Biochemist: The target is the recombination protein NinB from Alcaligenaceae, possibly just one domain of it: MDKQVFVLSSSQVRRNAVLAVMEAGDNMRVEIKPKGRTPAQNAFSHAWYEEISEAFPEDDELGWKCYCKLHHGVPILRAEDEEFRLAYDGTIKGLAYEQKLLAMRVFPVTSRMNVGQLTKYANAVRDDFAARGLLLEVKGA

The starting binder is a nanobody, numbered sequentially along the chain rather than by an antibody scheme: QVQLVESGGGLVQVGGSLRLSCVVSGSGFSDDHIGWYRQAPGKRREMVADIFPNGRIFYAGSVKGRFTISRDNAKKTSYLQMNNVKPEDTGVYYCRLFDGDYYWGQGTQVTVSS

Backbone model:
Amino acid sequence: MDKQVFVLSSSQVRRNAVLAVMEAGDNMRVEIKPKGRTPAQNAFSHAWYEEISEAFPEDDELGWKCYCKLHHGVPILRAEDEEFRLAYDGTIKGLAYEQKLLAMRVFPVTSRMNVGQLTKYANAVRDDFAARGLLLEVKGA
Amino acid sequence: QVQLVESGGGLVQVGGSLRLSCVVSGSGFSDDHIGWYRQAPGKRREMVADIFPNGRIFYAGSVKGRFTISRDNAKKTSYLQMNNVKPEDTGVYYCRLFDGDYYWGQGTQVTVSS
Repeated sequence: MDKQVFVLSSSQVRRNAVLAVMEAGDNMRVEIKPKGRTPAQNAFSHAWYEEISEAFPEDDELGWKCYCKLHHGVPILRAEDEEFRLAYDGTIKGLAYEQKLLAMRVFPVTSRMNVGQLTKYANAVRDDFAARGLLLEVKGA
Repeated sequence: QVQLVESGGGLVQVGGSLRLSCVVSGSGFSDDHIGWYRQAPGKRREMVADIFPNGRIFYAGSVKGRFTISRDNAKKTSYLQMNNVKPEDTGVYYCRLFDGDYYWGQGTQVTVSS
């Protein structure tokens, strides 16, 4: 028995989702959550840091991930996620630049993002490295 | 309050040179990432060059070999030396600083005349 998934983008889809719940058999689970990342979006994000490190050997894959998190992830979350902003501003914001990069090794940034924020992040990373001569592509859309 | 003020824009002939300055106040500067961006009429804002606190520099392909970015930490100033300018270099040039947030200057107009 395959699961049913509804993206609640219109009142008609909402009504269809309600009907599916009402028609569901016993011992079924209903899950309502924000629209999350696809497995493909996760996979291509990992491939990008490897591709960057190959093109720019001045740092390794983790170093470039930390650069991207700091330069492109942090601004998005500071603007849109108050809990993140308070935690970042109270701990990391006052550090020297190299210490901020070190903190990005462990500080949760992309793992806190919703789909819209990850799209902004991906676009910012793509634009940044295109300007440096590396075209990063979204694969498996 | 971090503020960036660009200056040095103006009219320059094709093949000529121009130096832009970005003076920063309200920041320590020496530990900040600095970038120069431009926006041509009818186009999106694009990166021209940036310089990291450790001295690492990157250039857009369209300006590599012609433009030079530098910083003077004592004066809290970044410079963009524009040599051998072309008509496509016409636009408003913006300085950008990153200290954990991004800050932009007001821009300075560069017009390359034939």

Where does it sit?

Structural biologist: On a largely helical surface. The binder's CDR2 lies against target Y67, Y97 and R132, CDR3 meets target H71, P75, R78 and K100, and CDR1 reaches target H71, A96 and Y97. All the structures and effects here come from computation, not from experiment. Each variant is compared with the parent, meaning the best design so far.

Biochemist: So, D101E in the binder: good idea or bad idea for binding?

Structural biologist: Neither, really. Predicted binding holds steady. D101 in CDR3 forms a salt bridge with target R78, and the longer glutamate keeps that bridge while also resting against the arginine. Either acid seems to serve, and the parent stays.

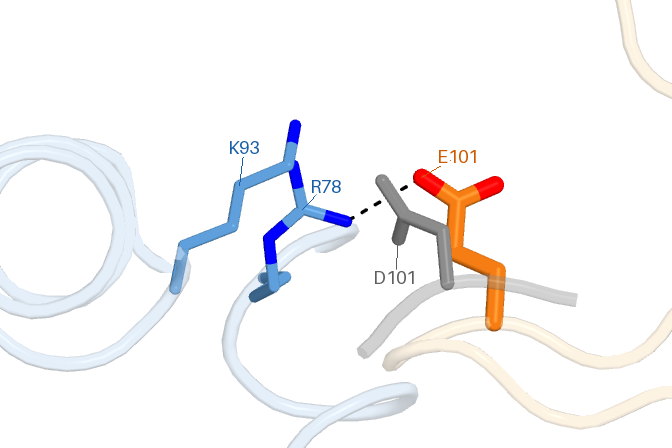
D101E near target R78 and K93, with the old side chain in gray, the new one in orange and target residues in blue. In every panel, a dashed line is a polar contact in that particular model; a bond that most other predictions lack is treated as absent in the text.

Biochemist: Any binding benefit from Y102L?

Structural biologist: None. It's a predicted liability. This CDR3 tyrosine hydrogen-bonds to the side chain and backbone of target H71 and lies against H71 and P75. Leucine, lacking both ring and hydroxyl, makes no lasting contact.

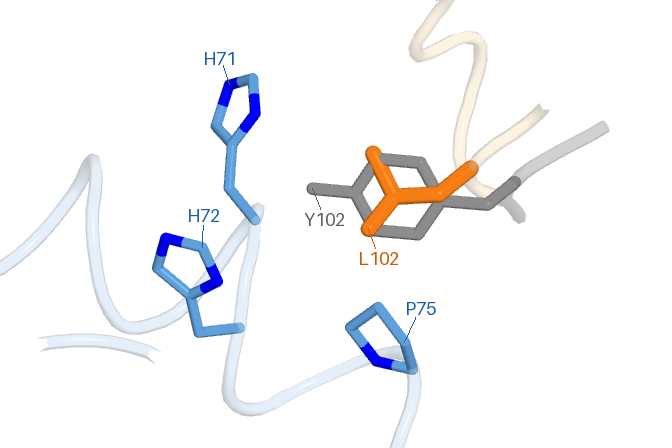
Y102L beside target H71, H72 and P75.

Biochemist: Label the F52L variant as gain, loss or neutral for binding.

Structural biologist: A predicted loss. F52 in CDR2 touches target Y67 and Y97, whereas leucine reaches only Y97. Binder D31 also lets go of target A96 and Y97, and new contacts elsewhere don't compensate. A broad aromatic ring probably spans those tyrosines better.

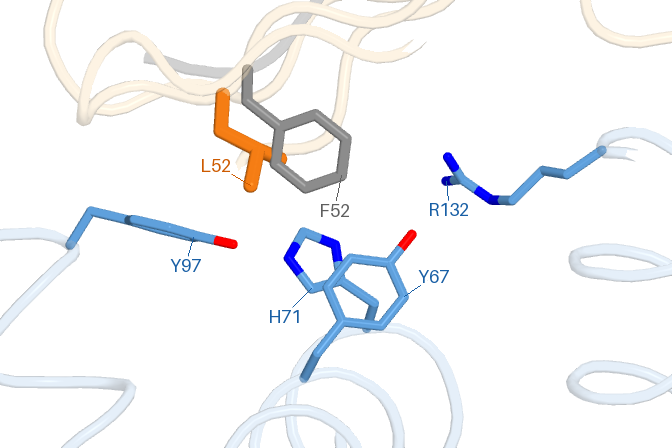
F52L with target Y67, H71, Y97 and R132.

Biochemist: Is Y102S a good idea or a bad one?

Structural biologist: A bad one; modelled binding drops. Serine has a hydroxyl, but loses the tyrosine's contacts with target H71 and P75. Together with leucine, this suggests that neither polarity nor hydrophobicity is enough without the ring's reach.

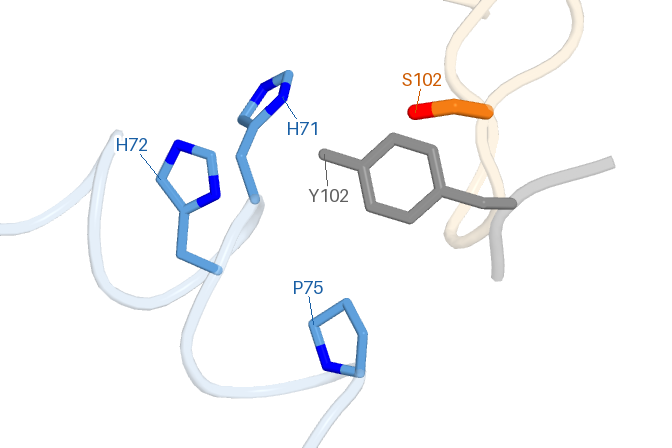
Y102S beside target H71, H72 and P75.

Biochemist: Does binding benefit from D99P?

Structural biologist: No, it's expected to suffer. The backbone of D99 in CDR3 hydrogen-bonds to target K100. Proline instead leans on target H71 and P75, the binder shifts position, and its D31 leaves target A96 and Y97. The rigid ring may be reshaping the loop.

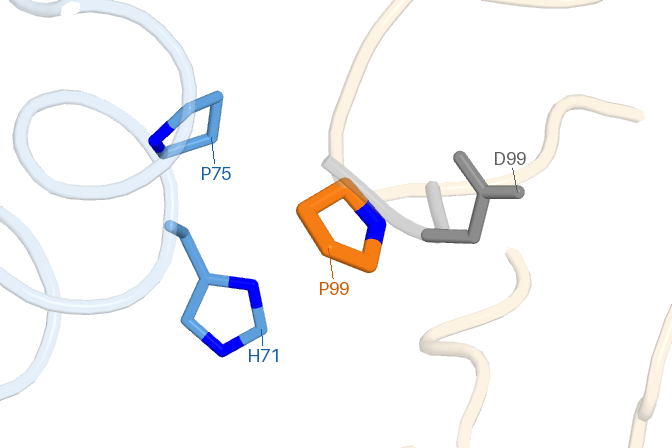
D99P with target H71 and P75, the old binder laid onto the new pose.

Biochemist: And D99E: gain, loss or neutral?

Structural biologist: Neutral, by prediction, so D99 stays. Glutamate preserves the backbone hydrogen bond to target K100. That fits the idea that backbone shape matters more here than side-chain length.

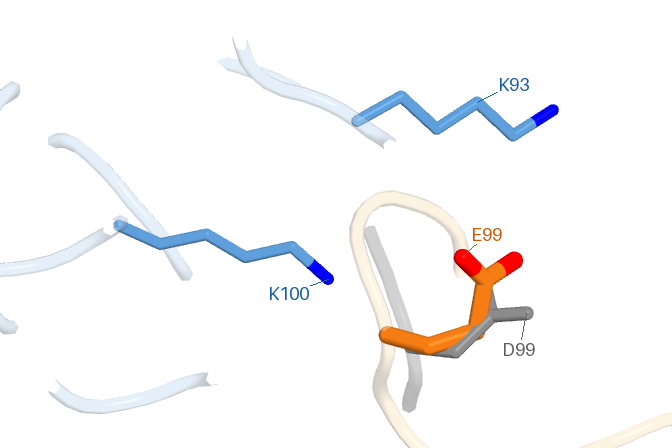
D99E near target K93 and K100.

Biochemist: What about D50I, good idea or bad?

Structural biologist: Bad; predicted binding drops sharply. D50 in CDR2 forms a salt bridge with target R132. With isoleucine, the binder can't be placed reliably on the target at all. Plausibly, a hydrophobic side chain leaves the arginine without a suitable partner.

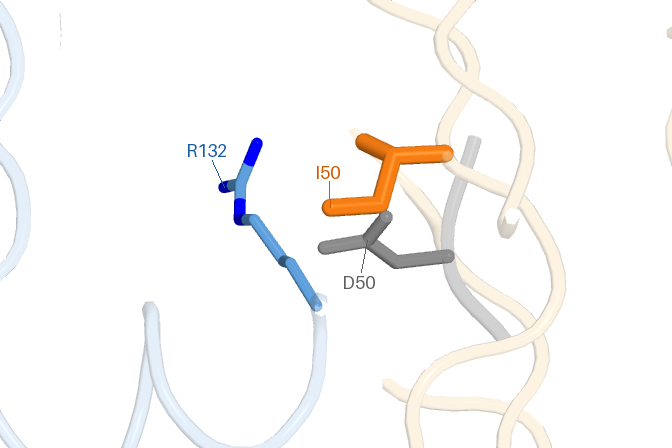
D50I next to target R132.

Biochemist: Any benefit from D50N?

Structural biologist: None. It's a severe liability in the predictions. Asparagine is about the size of aspartate, but has no charge to pair with target R132, and again no dependable binding arrangement emerges. Shape and polarity alone appear insufficient.

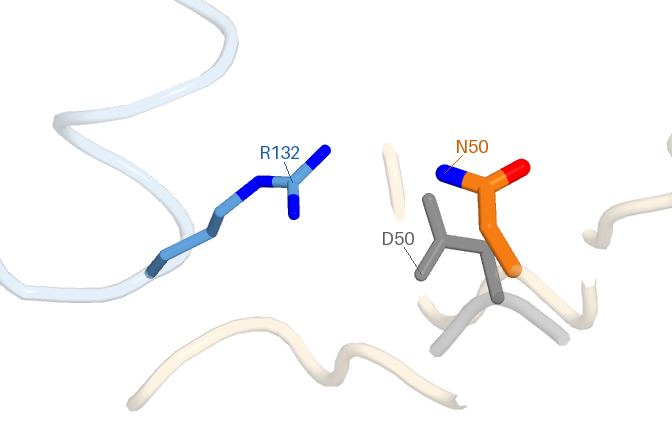
D50N next to target R132.

Biochemist: How would you label Y59F?

Structural biologist: Neutral for computed binding. This CDR2 position has no persistent contact with the target as either tyrosine or phenylalanine, so removing the hydroxyl seems to cost nothing. The edit isn't kept.

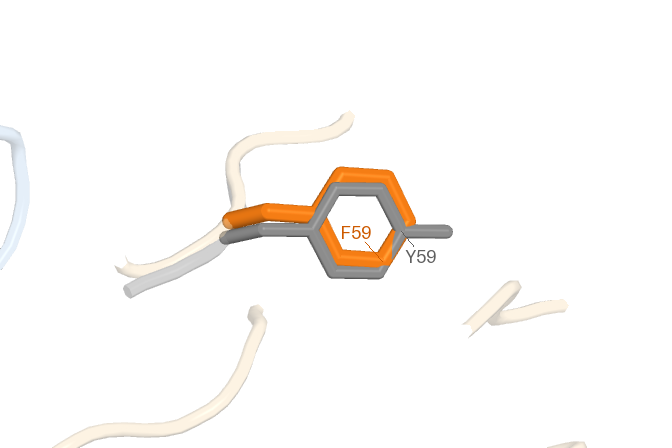
Y59F, with no target residue close enough to be drawn.

Biochemist: G100D: good idea or bad idea?

Structural biologist: Good idea; predicted affinity rises. The CDR3 glycine only grazes target V74, P75, R78, Y88 and K100. Aspartate settles against target R78 and Y88, hydrogen-bonds to Y88, and forms salt bridges with K93 and K100. It appears to fill unused space with a charge that suits this basic patch.

Nearby, binder D99 trades its backbone hydrogen bond to target K100 for a salt bridge, and binder F98 picks up target Y97. This variant becomes the parent.

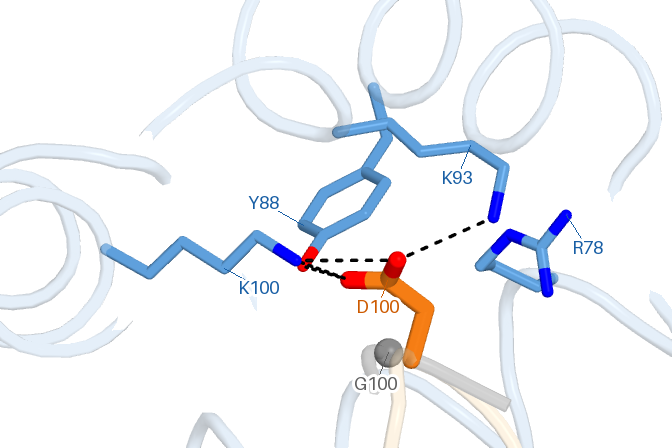
G100D among target R78, Y88, K93 and K100.

Biochemist: On that parent, is there any benefit from P53M?

Structural biologist: None; modelled binding is far worse. P53 in CDR2 rests against target Y97, and with methionine there is no trustworthy placement of the binder. The longer side chain may not fit, or the loop may need proline's stiffness, but the contacts can't settle that.

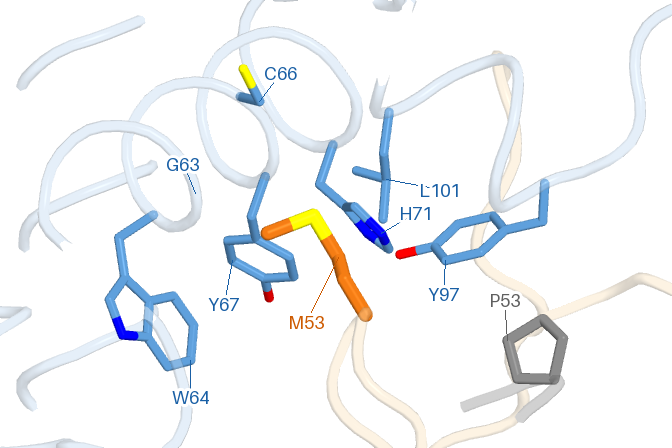
P53M laid onto the earlier design's pose, with target G63, W64, C66, Y67, H71, Y97 and L101.

Biochemist: Gain, loss or neutral for D50E?

Structural biologist: A large predicted loss. Glutamate keeps the salt bridge with target R132, yet binder R56 loses touch with target E58, and binder F98 with target P75. Those changes don't fully explain so big a drop. Considering isoleucine and asparagine too, I infer that this position needs both the negative charge and aspartate's short reach.

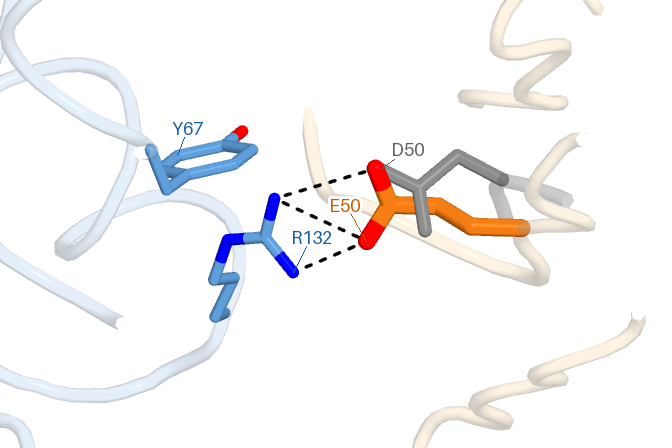
D50E with target Y67 and R132.

Biochemist: Is F98M a good or bad idea for binding?

Structural biologist: Bad; computed binding falls steeply. F98 in CDR3 nestles among target L70, H71, P75 and Y97, while methionine merely brushes Y67, H71 and Y97. Binder D31 also loses target Y97, and binder D100 no longer lies against target R78. The flat ring probably fills this space in a way a flexible chain can't.

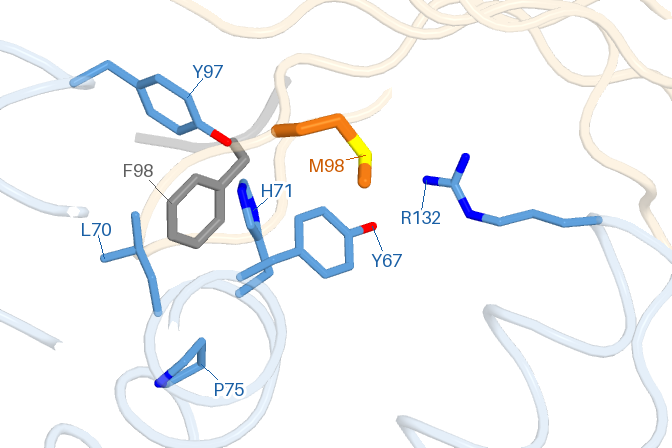
F98M among target Y67, L70, H71, P75, Y97 and R132.

Biochemist: Any binding benefit from R56P?

Structural biologist: None. It's a major predicted liability. R56 in CDR2 lies along target E58, and the proline variant finds no convincing position on the target. Losing a positive side chain beside an acidic loop could be responsible, as could constraining the backbone.

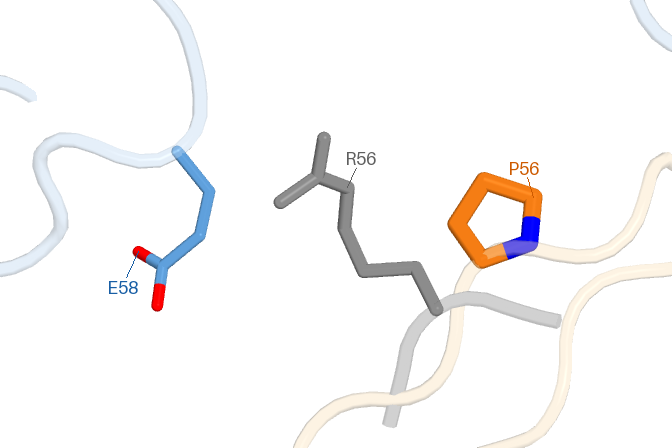
R56P beside target E58.

Biochemist: Which label does F58M get?

Structural biologist: Gain, as predicted, and it joins G100D in the parent. Methionine at this CDR2 position touches target F56, E58 and W64, just as phenylalanine does in the G100D design, so the differences lie elsewhere. Binder M47 gains a backbone-to-backbone hydrogen bond with target A131, binder N54 meets target E98, and binder R56 hydrogen-bonds to the backbone of target E58.

In exchange, binder F98 and Y102 lose target P75, and Y102 gives up its bond to the backbone of target H71. Methionine's flexibility may let the CDR2 side seat more closely.

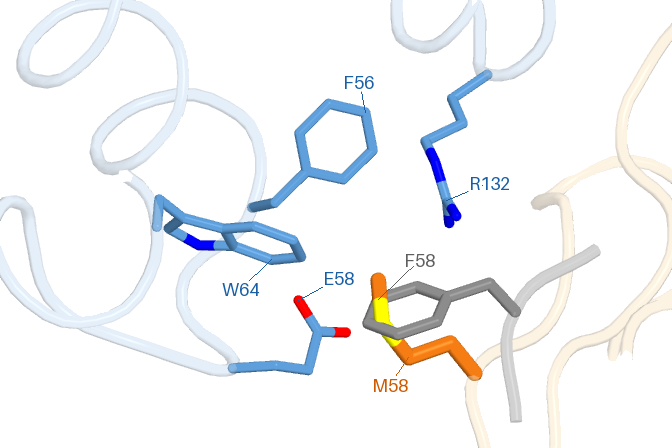
F58M with target F56, E58, W64 and R132.

Biochemist: P53G, then: good idea or bad?

Structural biologist: Bad; expected binding drops. Glycine gives up proline's contact with target Y97 and only skims E98. Binder D31 loses target A96 and Y97, although other binder residues gain contacts with target W64 and Y67. Since larger and smaller replacements both fare worse, proline's particular shape or rigidity seems to matter.

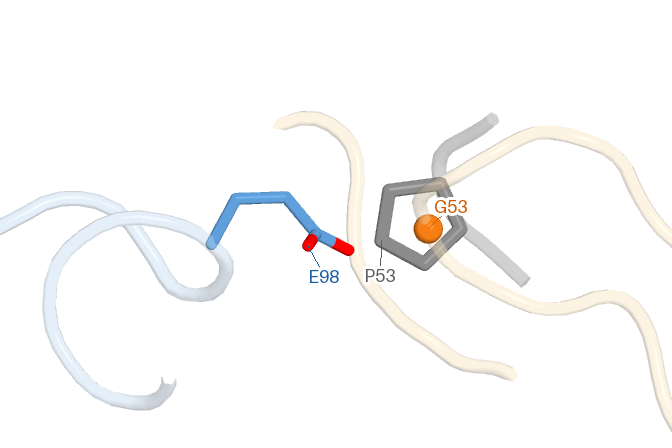
P53G near target E98, the old binder laid onto the new pose.

Biochemist: Does D101I bring any benefit?

Structural biologist: No benefit and no harm predicted, so the parent stays. In this parent, binder D101 no longer bridges to target R78 and has only a glancing contact with P75. Isoleucine just brushes both, so there seems to be little to lose.

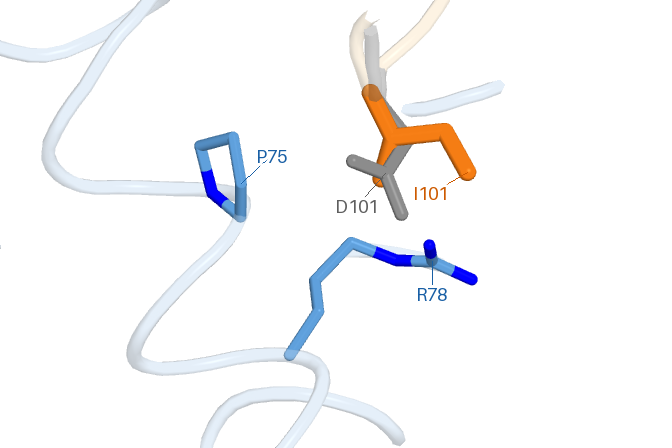
D101I near target P75 and R78.

Biochemist: Which design comes out best overall?

Structural biologist: The one carrying G100D and F58M. Its interface is confidently modelled, and it is predicted to bind far better than the starting design: QVQLVESGGGLVQVGGSLRLSCVVSGSGFSDDHIGWYRQAPGKRREMVADIFPNGRIMYAGSVKGRFTISRDNAKKTSYLQMNNVKPEDTGVYYCRLFDDDYYWGQGTQVTVSS

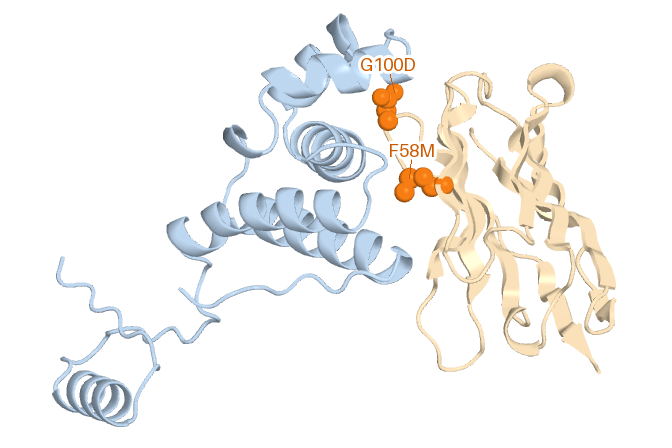
The whole final complex, with the target in pale blue, the binder in pale orange and the side chains from F58M and G100D as orange spheres.

Biochemist: What does this target want from a binder?

Structural biologist: The predictions favor well-placed acids around an aromatic center. They favor aspartate at binder position 50, facing target R132, and at position 100, facing target Y88, K93 and K100. They also favor rings at binder F52, F98 and Y102, which together cover target Y67, L70, H71 and Y97. In CDR2 they prefer proline at 53 against target Y97, arginine at 56 beside target E58 and D59, and methionine over phenylalanine at 58.

They argue against neutralizing or lengthening binder D50, stripping the rings from 52, 98 or 102, replacing P53, or putting proline at 56 or 99. There is more latitude for phenylalanine at binder position 59, glutamate at 99, and glutamate or isoleucine at 101, each of which leaves predicted binding about level with its parent.